The starting design is a 68-residue minibinder with three helices, modelled against 2-amino-4-hydroxy-6-hydroxymethyldihydropteridine pyrophosphokinase from Euryhalocaulis.

Target: MIIIALGGNRPFQGRPPEITLLKAIRALPEKGDVAVVARSGLWRSPAWPDPADPPYANAAARIETSLAPEALMTRLLEVEKAFGRDRAGEARWSSRTLDLDLIDYDGRTATGEHLTLPHPRAHKRAFVLAPVLDIAPEWSHPAHGRARSVLESLPGEARVGLSRLRLSPSQTHKRS

Starting binder: MTLEEKLKEFAEKVFELKAYAGYSIEDQAELSVNQFLQETGLINSESNAQIDYLEELAEEYLEELESR

The predicted pose of the binder on its target:
Amino acid sequence: MIIIALGGNRPFQGRPPEITLLKAIRALPEKGDVAVVARSGLWRSPAWPDPADPPYANAAARIETSLAPEALMTRLLEVEKAFGRDRAGEARWSSRTLDLDLIDYDGRTATGEHLTLPHPRAHKRAFVLAPVLDIAPEWSHPAHGRARSVLESLPGEARVGLSRLRLSPSQTHKRS
Amino acid sequence: MTLEEKLKEFAEKVFELKAYAGYSIEDQAELSVNQFLQETGLINSESNAQIDYLEELAEEYLEELESR
């Protein structure tokens, strides 16, 4: 399966990061060569290493595509740029409006200057693994095994403050 | 309960919560539809056009709530 992680901790055009992630997921299929087949809940995590930075919104998406891994990475960079990321280095703070990471591409292994598969740090990141388990509860990391077991084995510090947004509508209908 | 009635419950919840008081009506609608689709299991079965339609419905309802 092909798995994308999304993250951001800065507003873009007055929109909070959560809304940026939702819009970014909707932007992925706009050119017709990517289909979003599953999307996670919205998650919140504290900034690391400095928790004084704004908290992150996190999500994951499962996609289908005809794009090769390198072409998909180029597309992800284009989407990041559309949501305010400036890789020219003039606005390093704007690079936090949207981060898109390729987590897995059909279990492929690749190492290069511009692409590493599977993602080299996903197995250490609860804010990646938890949203991924929303869309792929049986996903196995090619090198580290079942993602659920990997998440459960992380130190408690890696999970502190991680929560899924969950609205609770009125309970009045449960009484009828 | 119809799907439209259930969507309005989610929109009403977003409207009531202080955490989203600073969101525009459009952003409140987008969040409401996302949460509605997650809770009903429809998040992965709806087209972008259907999501757009649901967002328009949520916006209309949220505008009505704001006017009360």

The binder's first helix rests against the target's L167 and P169. Its second runs from the target's I19, L22 and K23 across to L165 and L167. The following loop meets the target's A38 and R39, and the third helix surrounds the target's R26. Every structure and outcome here is computed rather than measured. All swaps are in the binder.

## Trial 1

What happens with V14I and D27I? The design ranks worse. In helix 1, I14 reaches the target's L167 more fully, and in helix 2, I27 adds the target's P16 to its contact with I19. But the binder's F10, Y23 and E30 each lose a nonpolar contact, which may outweigh the gains.

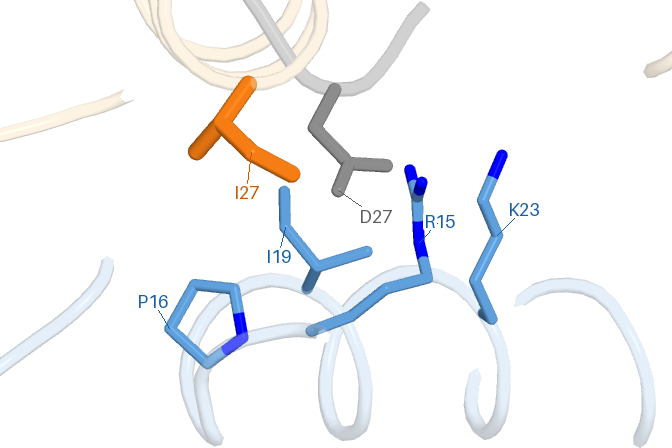
D27I near the target's R15, P16, I19 and K23, with the old side chain gray, the new one orange and target residues blue. The close-ups each come from a single predicted structure, whose polar contacts are dashed; the discussion ignores those that don't recur across predictions.

## Trial 2

How do E30W and N48Y fare together? They rank far worse. W30 gains contact with the target's R26 but cannot keep glutamate's salt bridge to the target's K23. In helix 3, Y48 abandons a hydrogen bond with the target's R26 for its A38 and R39. The binder shifts, perhaps to accommodate the large rings.

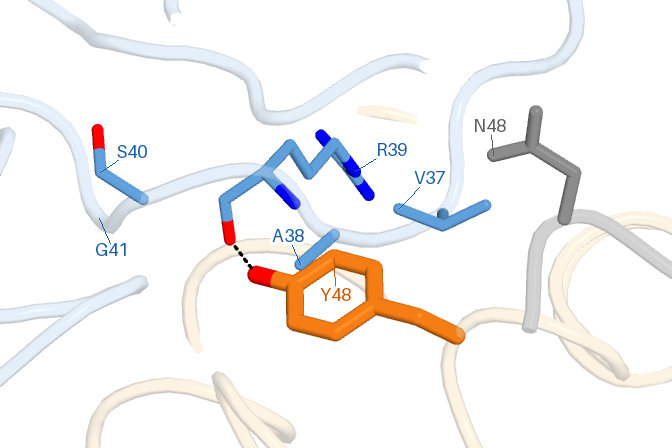
N48Y beside the target's A38, R39 and S40, with the old binder laid onto the new pose.

## Trial 3

What about D27S with Q38A, both in helix 2? This pair ranks better and becomes the working design. S27 still meets the target's I19, while A38 trades hydrogen bonds to the target's S40 and R164 for simple contact with S40. The binder's Q35 and E39 now hydrogen-bond to the target backbone at L165 and L167. Smaller side chains may let the helix settle, though neither swap can be credited alone.

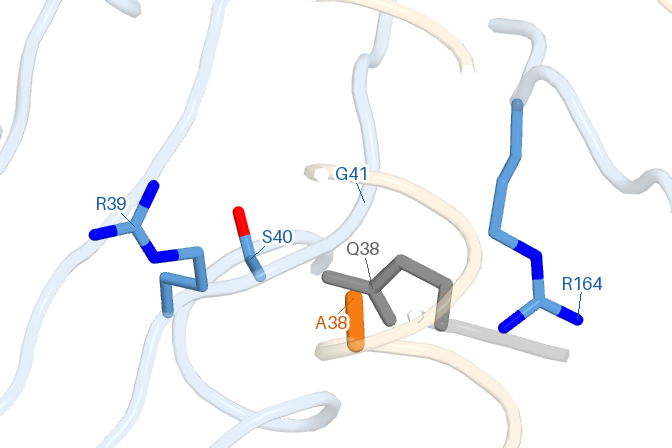
Q38A near the target's R39, S40, G41 and R164.

## Trial 4

What does L31W do? It ranks worse. The helix 2 leucine only grazes the target's E18, I19, L22 and L42. Tryptophan's contacts are just as faint, shifted toward the target's L165 and L167, and the binder's Q35 stops resting against that L165. The ring may disturb its neighbours without finding a pocket.

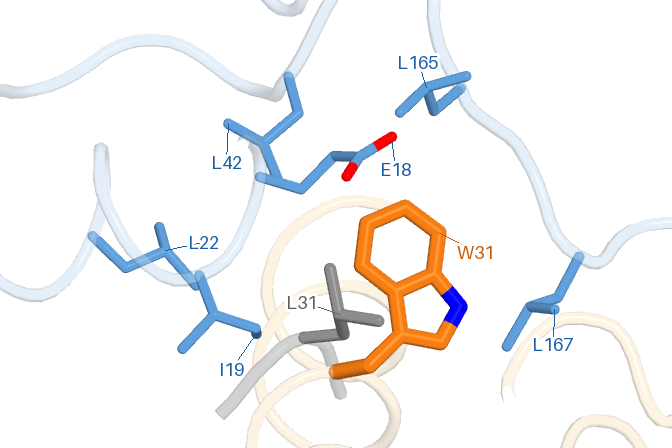
L31W among the target's I19, L22, L42, L165 and L167.

## Trial 5

How does the design take L17W and Y23M, in its first loop? It ranks worse. W17 turns a glancing touch on the target's L167 into contact with both L165 and L167. M23 keeps the target's P16 but loses I19, and the binder's N48 loses its hydrogen bond to the target's R26. Methionine may cover this patch less well than a flat ring.

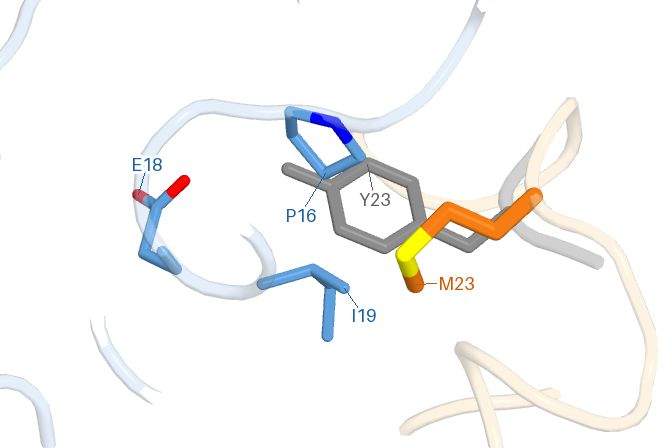
Y23M beside the target's P16, E18 and I19.

## Trial 6

What comes of L37F and I51F? The result ranks far worse. In helix 2, L37 lies against the target's R39, whereas F37 finds no lasting partner. In helix 3, F51 leaves the target's R26 for R39. Compact aliphatic side chains may fit these arginines better than rigid rings do.

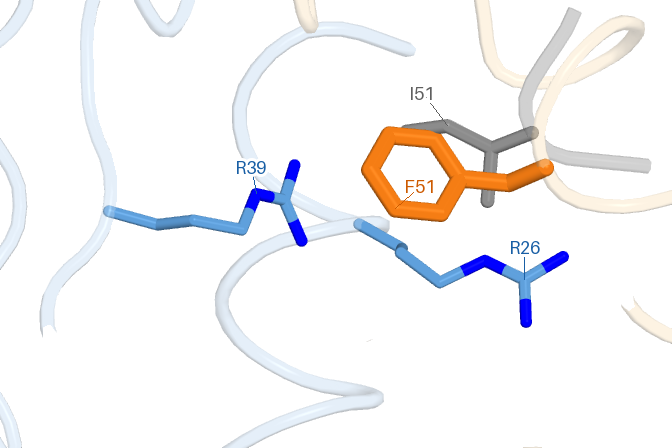
I51F with the target's R26 and R39.

## Trial 7

And L31I? It ranks worse, even though isoleucine makes firmer contact than leucine with the target's E18 and I19. The contacts do not explain the drop. As tryptophan also falls short, leucine's shape may simply suit this place in the helix.

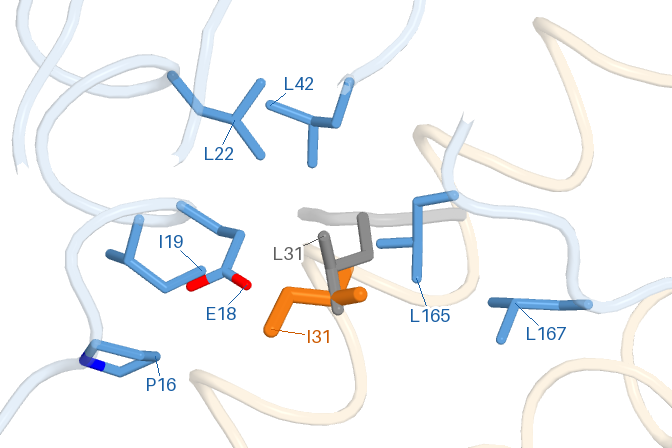
L31I among the target's E18, I19, L22 and L42.

## Trial 8

Where does K13V leave the design? Ranked far worse. In helix 1, lysine's long hydrocarbon stem lies against the target's L167, and with valine the binder cannot be placed reliably. Valine is shorter and less suited to helices, and either property could matter.

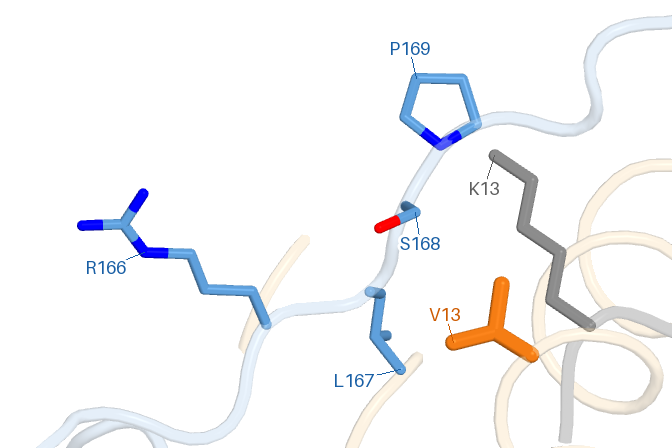
K13V near the target's R166, L167, S168 and P169.

## Trial 9

What follows from E26R in helix 2? The variant ranks better and is now the working design. Glutamate's salt bridge to the target's K23 disappears, and the new arginine has no consistent target partner. The binder's N48 also loses its hydrogen bond to the target's R26. These contacts leave the gain unexplained.

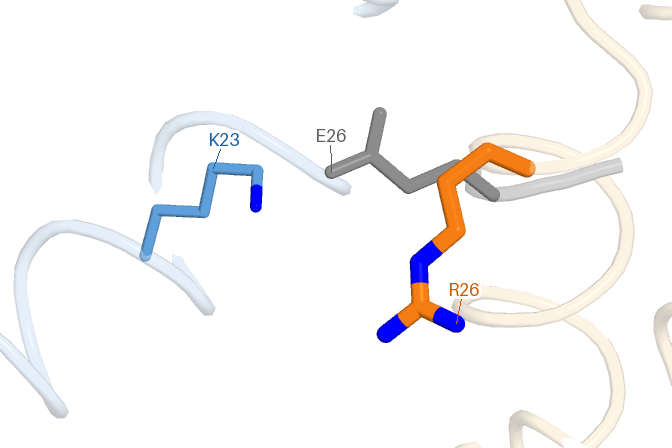
E26R beside the target's K23.

## Trial 10

How do E9A and Q35Y compare with the working design? They rank worse. In helix 1, A9 touches the target's P169, where E9 has no stable contact. Y35 lies along the target's L165, R166 and L167 but loses glutamine's bond to the L165 backbone, and the binder's E39 loses its backbone bond too. Added surface may not replace those anchors.

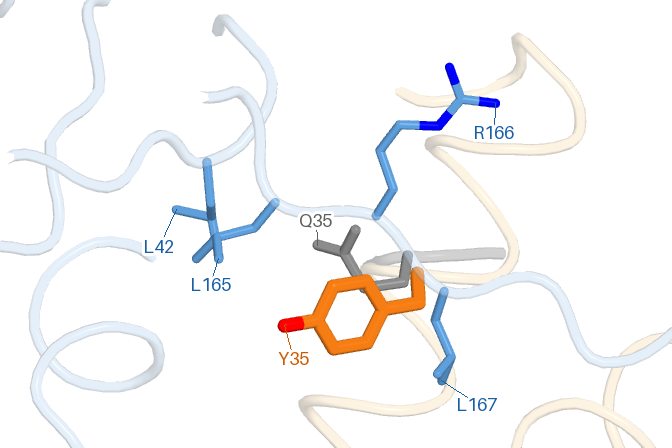
Q35Y near the target's L42, L165, R166 and L167.

## Trial 11

What does E9A do alone? It ranks far worse. Neither side chain holds a target contact, yet the binder moves: its K13 leaves the target's L167, and its Y20 loses the target's P16 and a hydrogen bond to E18. The effect seems indirect, and it suggests that Q35Y softens the loss in the previous trial.

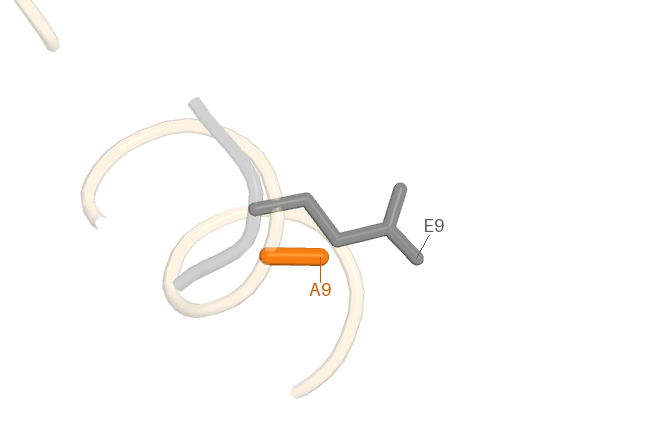
E9A, with the old binder laid onto the new pose and no target residue close enough to draw.

## Trial 12

What happens with E39D and D52P? The pair ranks far worse, with no trustworthy binding arrangement. The binder's E39 contacts the target's R166 and bonds to its L167 backbone, a reach that aspartate may lack. Proline removes the charge that pairs D52 with the target's R26 and could distort helix 3. Either might be responsible.

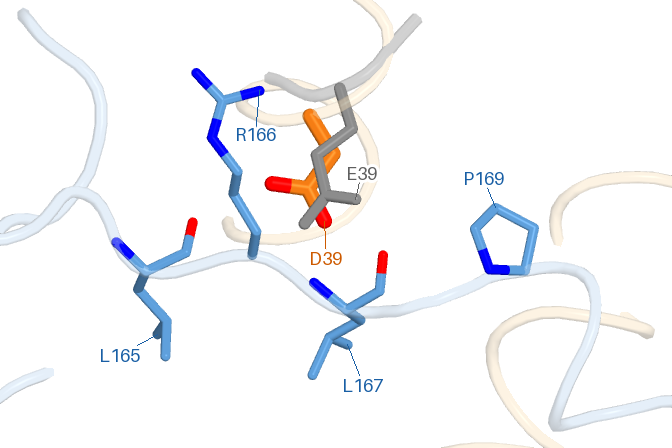
E39D near the target's L165, R166 and L167, with the variant laid onto the earlier design's pose.

## Trial 13

What about R26E together with N34F? This combination ranks far worse. The restored E26 forms a salt bridge with the target's R15. In helix 2, F34 spreads from the target's L22 onto I25, G41 and L42, but loses asparagine's hydrogen bond to the target's R39. The binder shifts and its Y20 leaves the target's P16 and E18, so the new contacts may cost the overall fit.

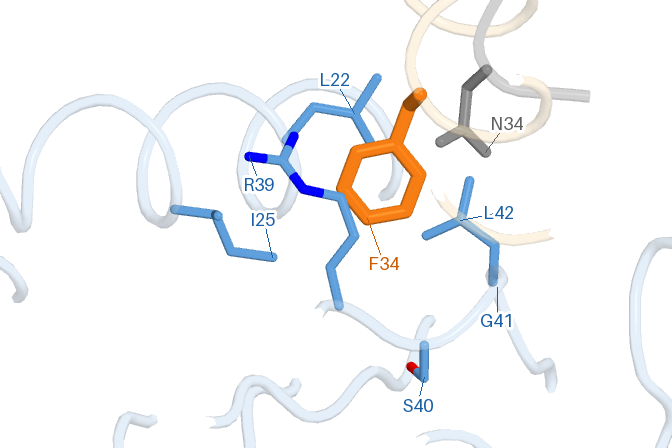
N34F among the target's L22, I25, R39, G41 and L42.

## Trial 14

How do F10N and E30Y turn out? They rank far worse. N10 only brushes the target's L167, which phenylalanine covers with a nonpolar ring. Y30 keeps the target's I19 but gives up the salt bridge to K23. The binder moves, again displacing its Y20, and both swaps are plausible causes.

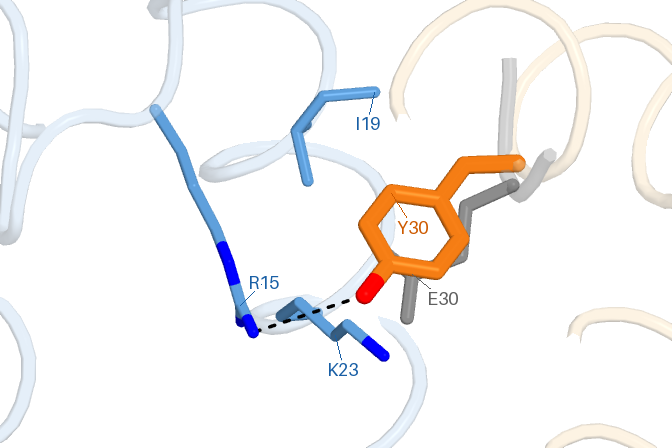
E30Y beside the target's R15, I19 and K23.

## Trial 15

What is the effect of E9D? Far worse is how it ranks. Aspartate, like glutamate, stays clear of the target, but the binder shifts and its Y20 loses the target's P16 and E18. Charge alone appears insufficient. Since alanine also ranks far worse, glutamate's length and charge together may support the binder's own structure.

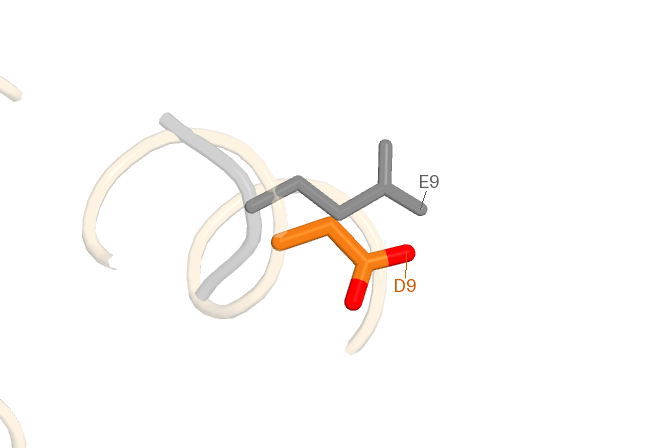
E9D, with the old binder laid onto the new pose and no target residue near enough to show.

## Trial 16

Where do N34K and N48L land? They rank far worse, and the binder's placement becomes uncertain. Lysine puts a positive charge where N34 hydrogen-bonds to the target's positive R39, so repulsion is plausible. Leucine also removes a polar group beside the target's R26, and the two effects cannot be separated.

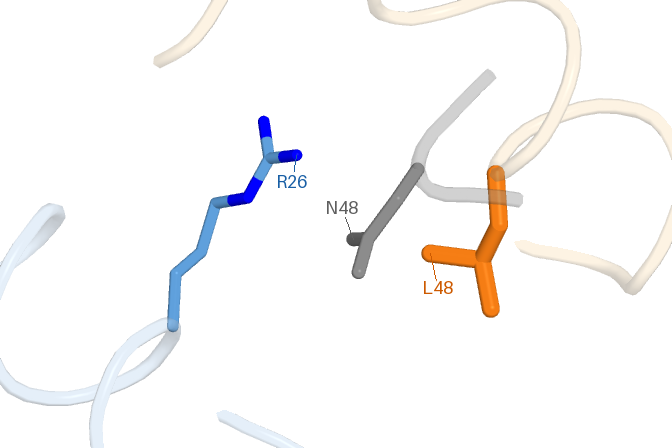
N48L near the target's R26, with the variant laid onto the earlier design's pose.

## Trial 17

What does N34D do? It ranks worse. D34 keeps the target's L22, adds L42 and turns the hydrogen bond with R39 into a salt bridge. However, the binder's E39 loses the target's R166 and its bond to the L167 backbone. A charge beside two leucines may be costly, or the local gain may pull the helix out of place.

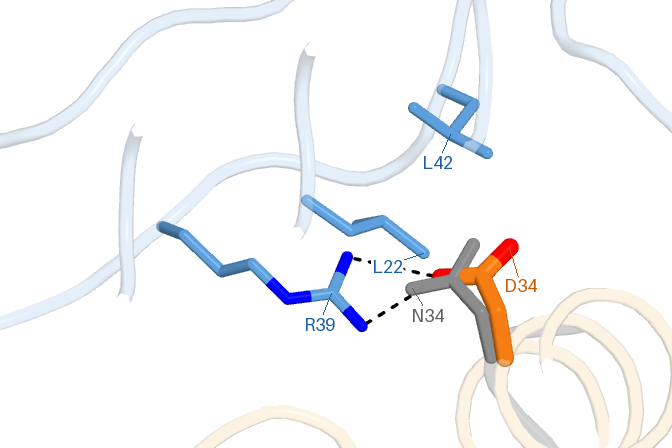
N34D with the target's L22, R39 and L42.

## What the predictions favor

The best design carries E26R, D27S and Q38A. It ranks far better than the start, and its interface is predicted with confidence.

Final binder: MTLEEKLKEFAEKVFELKAYAGYSIRSQAELSVNQFLAETGLINSESNAQIDYLEELAEEYLEELESR

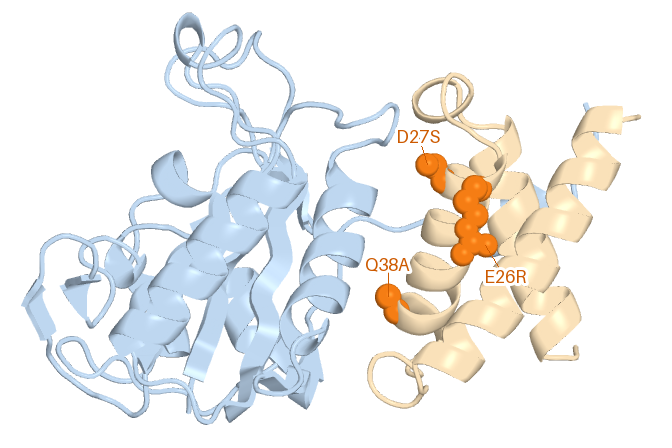
The whole final complex, with the target pale blue, the binder pale orange and side chains that differ from the start as orange spheres.

The predictions favor covering the target's L167 with the binder's aromatic F10 and long K13, while Q35 and E39 reach the nearby target backbone with polar tips. At the other end, the binder's Y20 and Y23 lay rings around the target's P16, and Y20 bonds to the target's E18.

The target's basic residues are met by acidic or polar partners: binder E30 for target K23, binder D52 and N48 for target R26, and neutral binder N34 for target R39, whose backbone also bonds to the binder's N44. Small side chains at binder positions 27 and 38 are favored as a pair. So are the binder's E9, L31 and R26, despite little direct contact.

The changes to avoid, by these predictions, are new bulky rings along the binding face, shortening the binder's E9 or K13, and swaps that dislodge its Y20 or its bonds to the target backbone. An extra contact or salt bridge often comes with a worse rank when the rest of the interface gives way.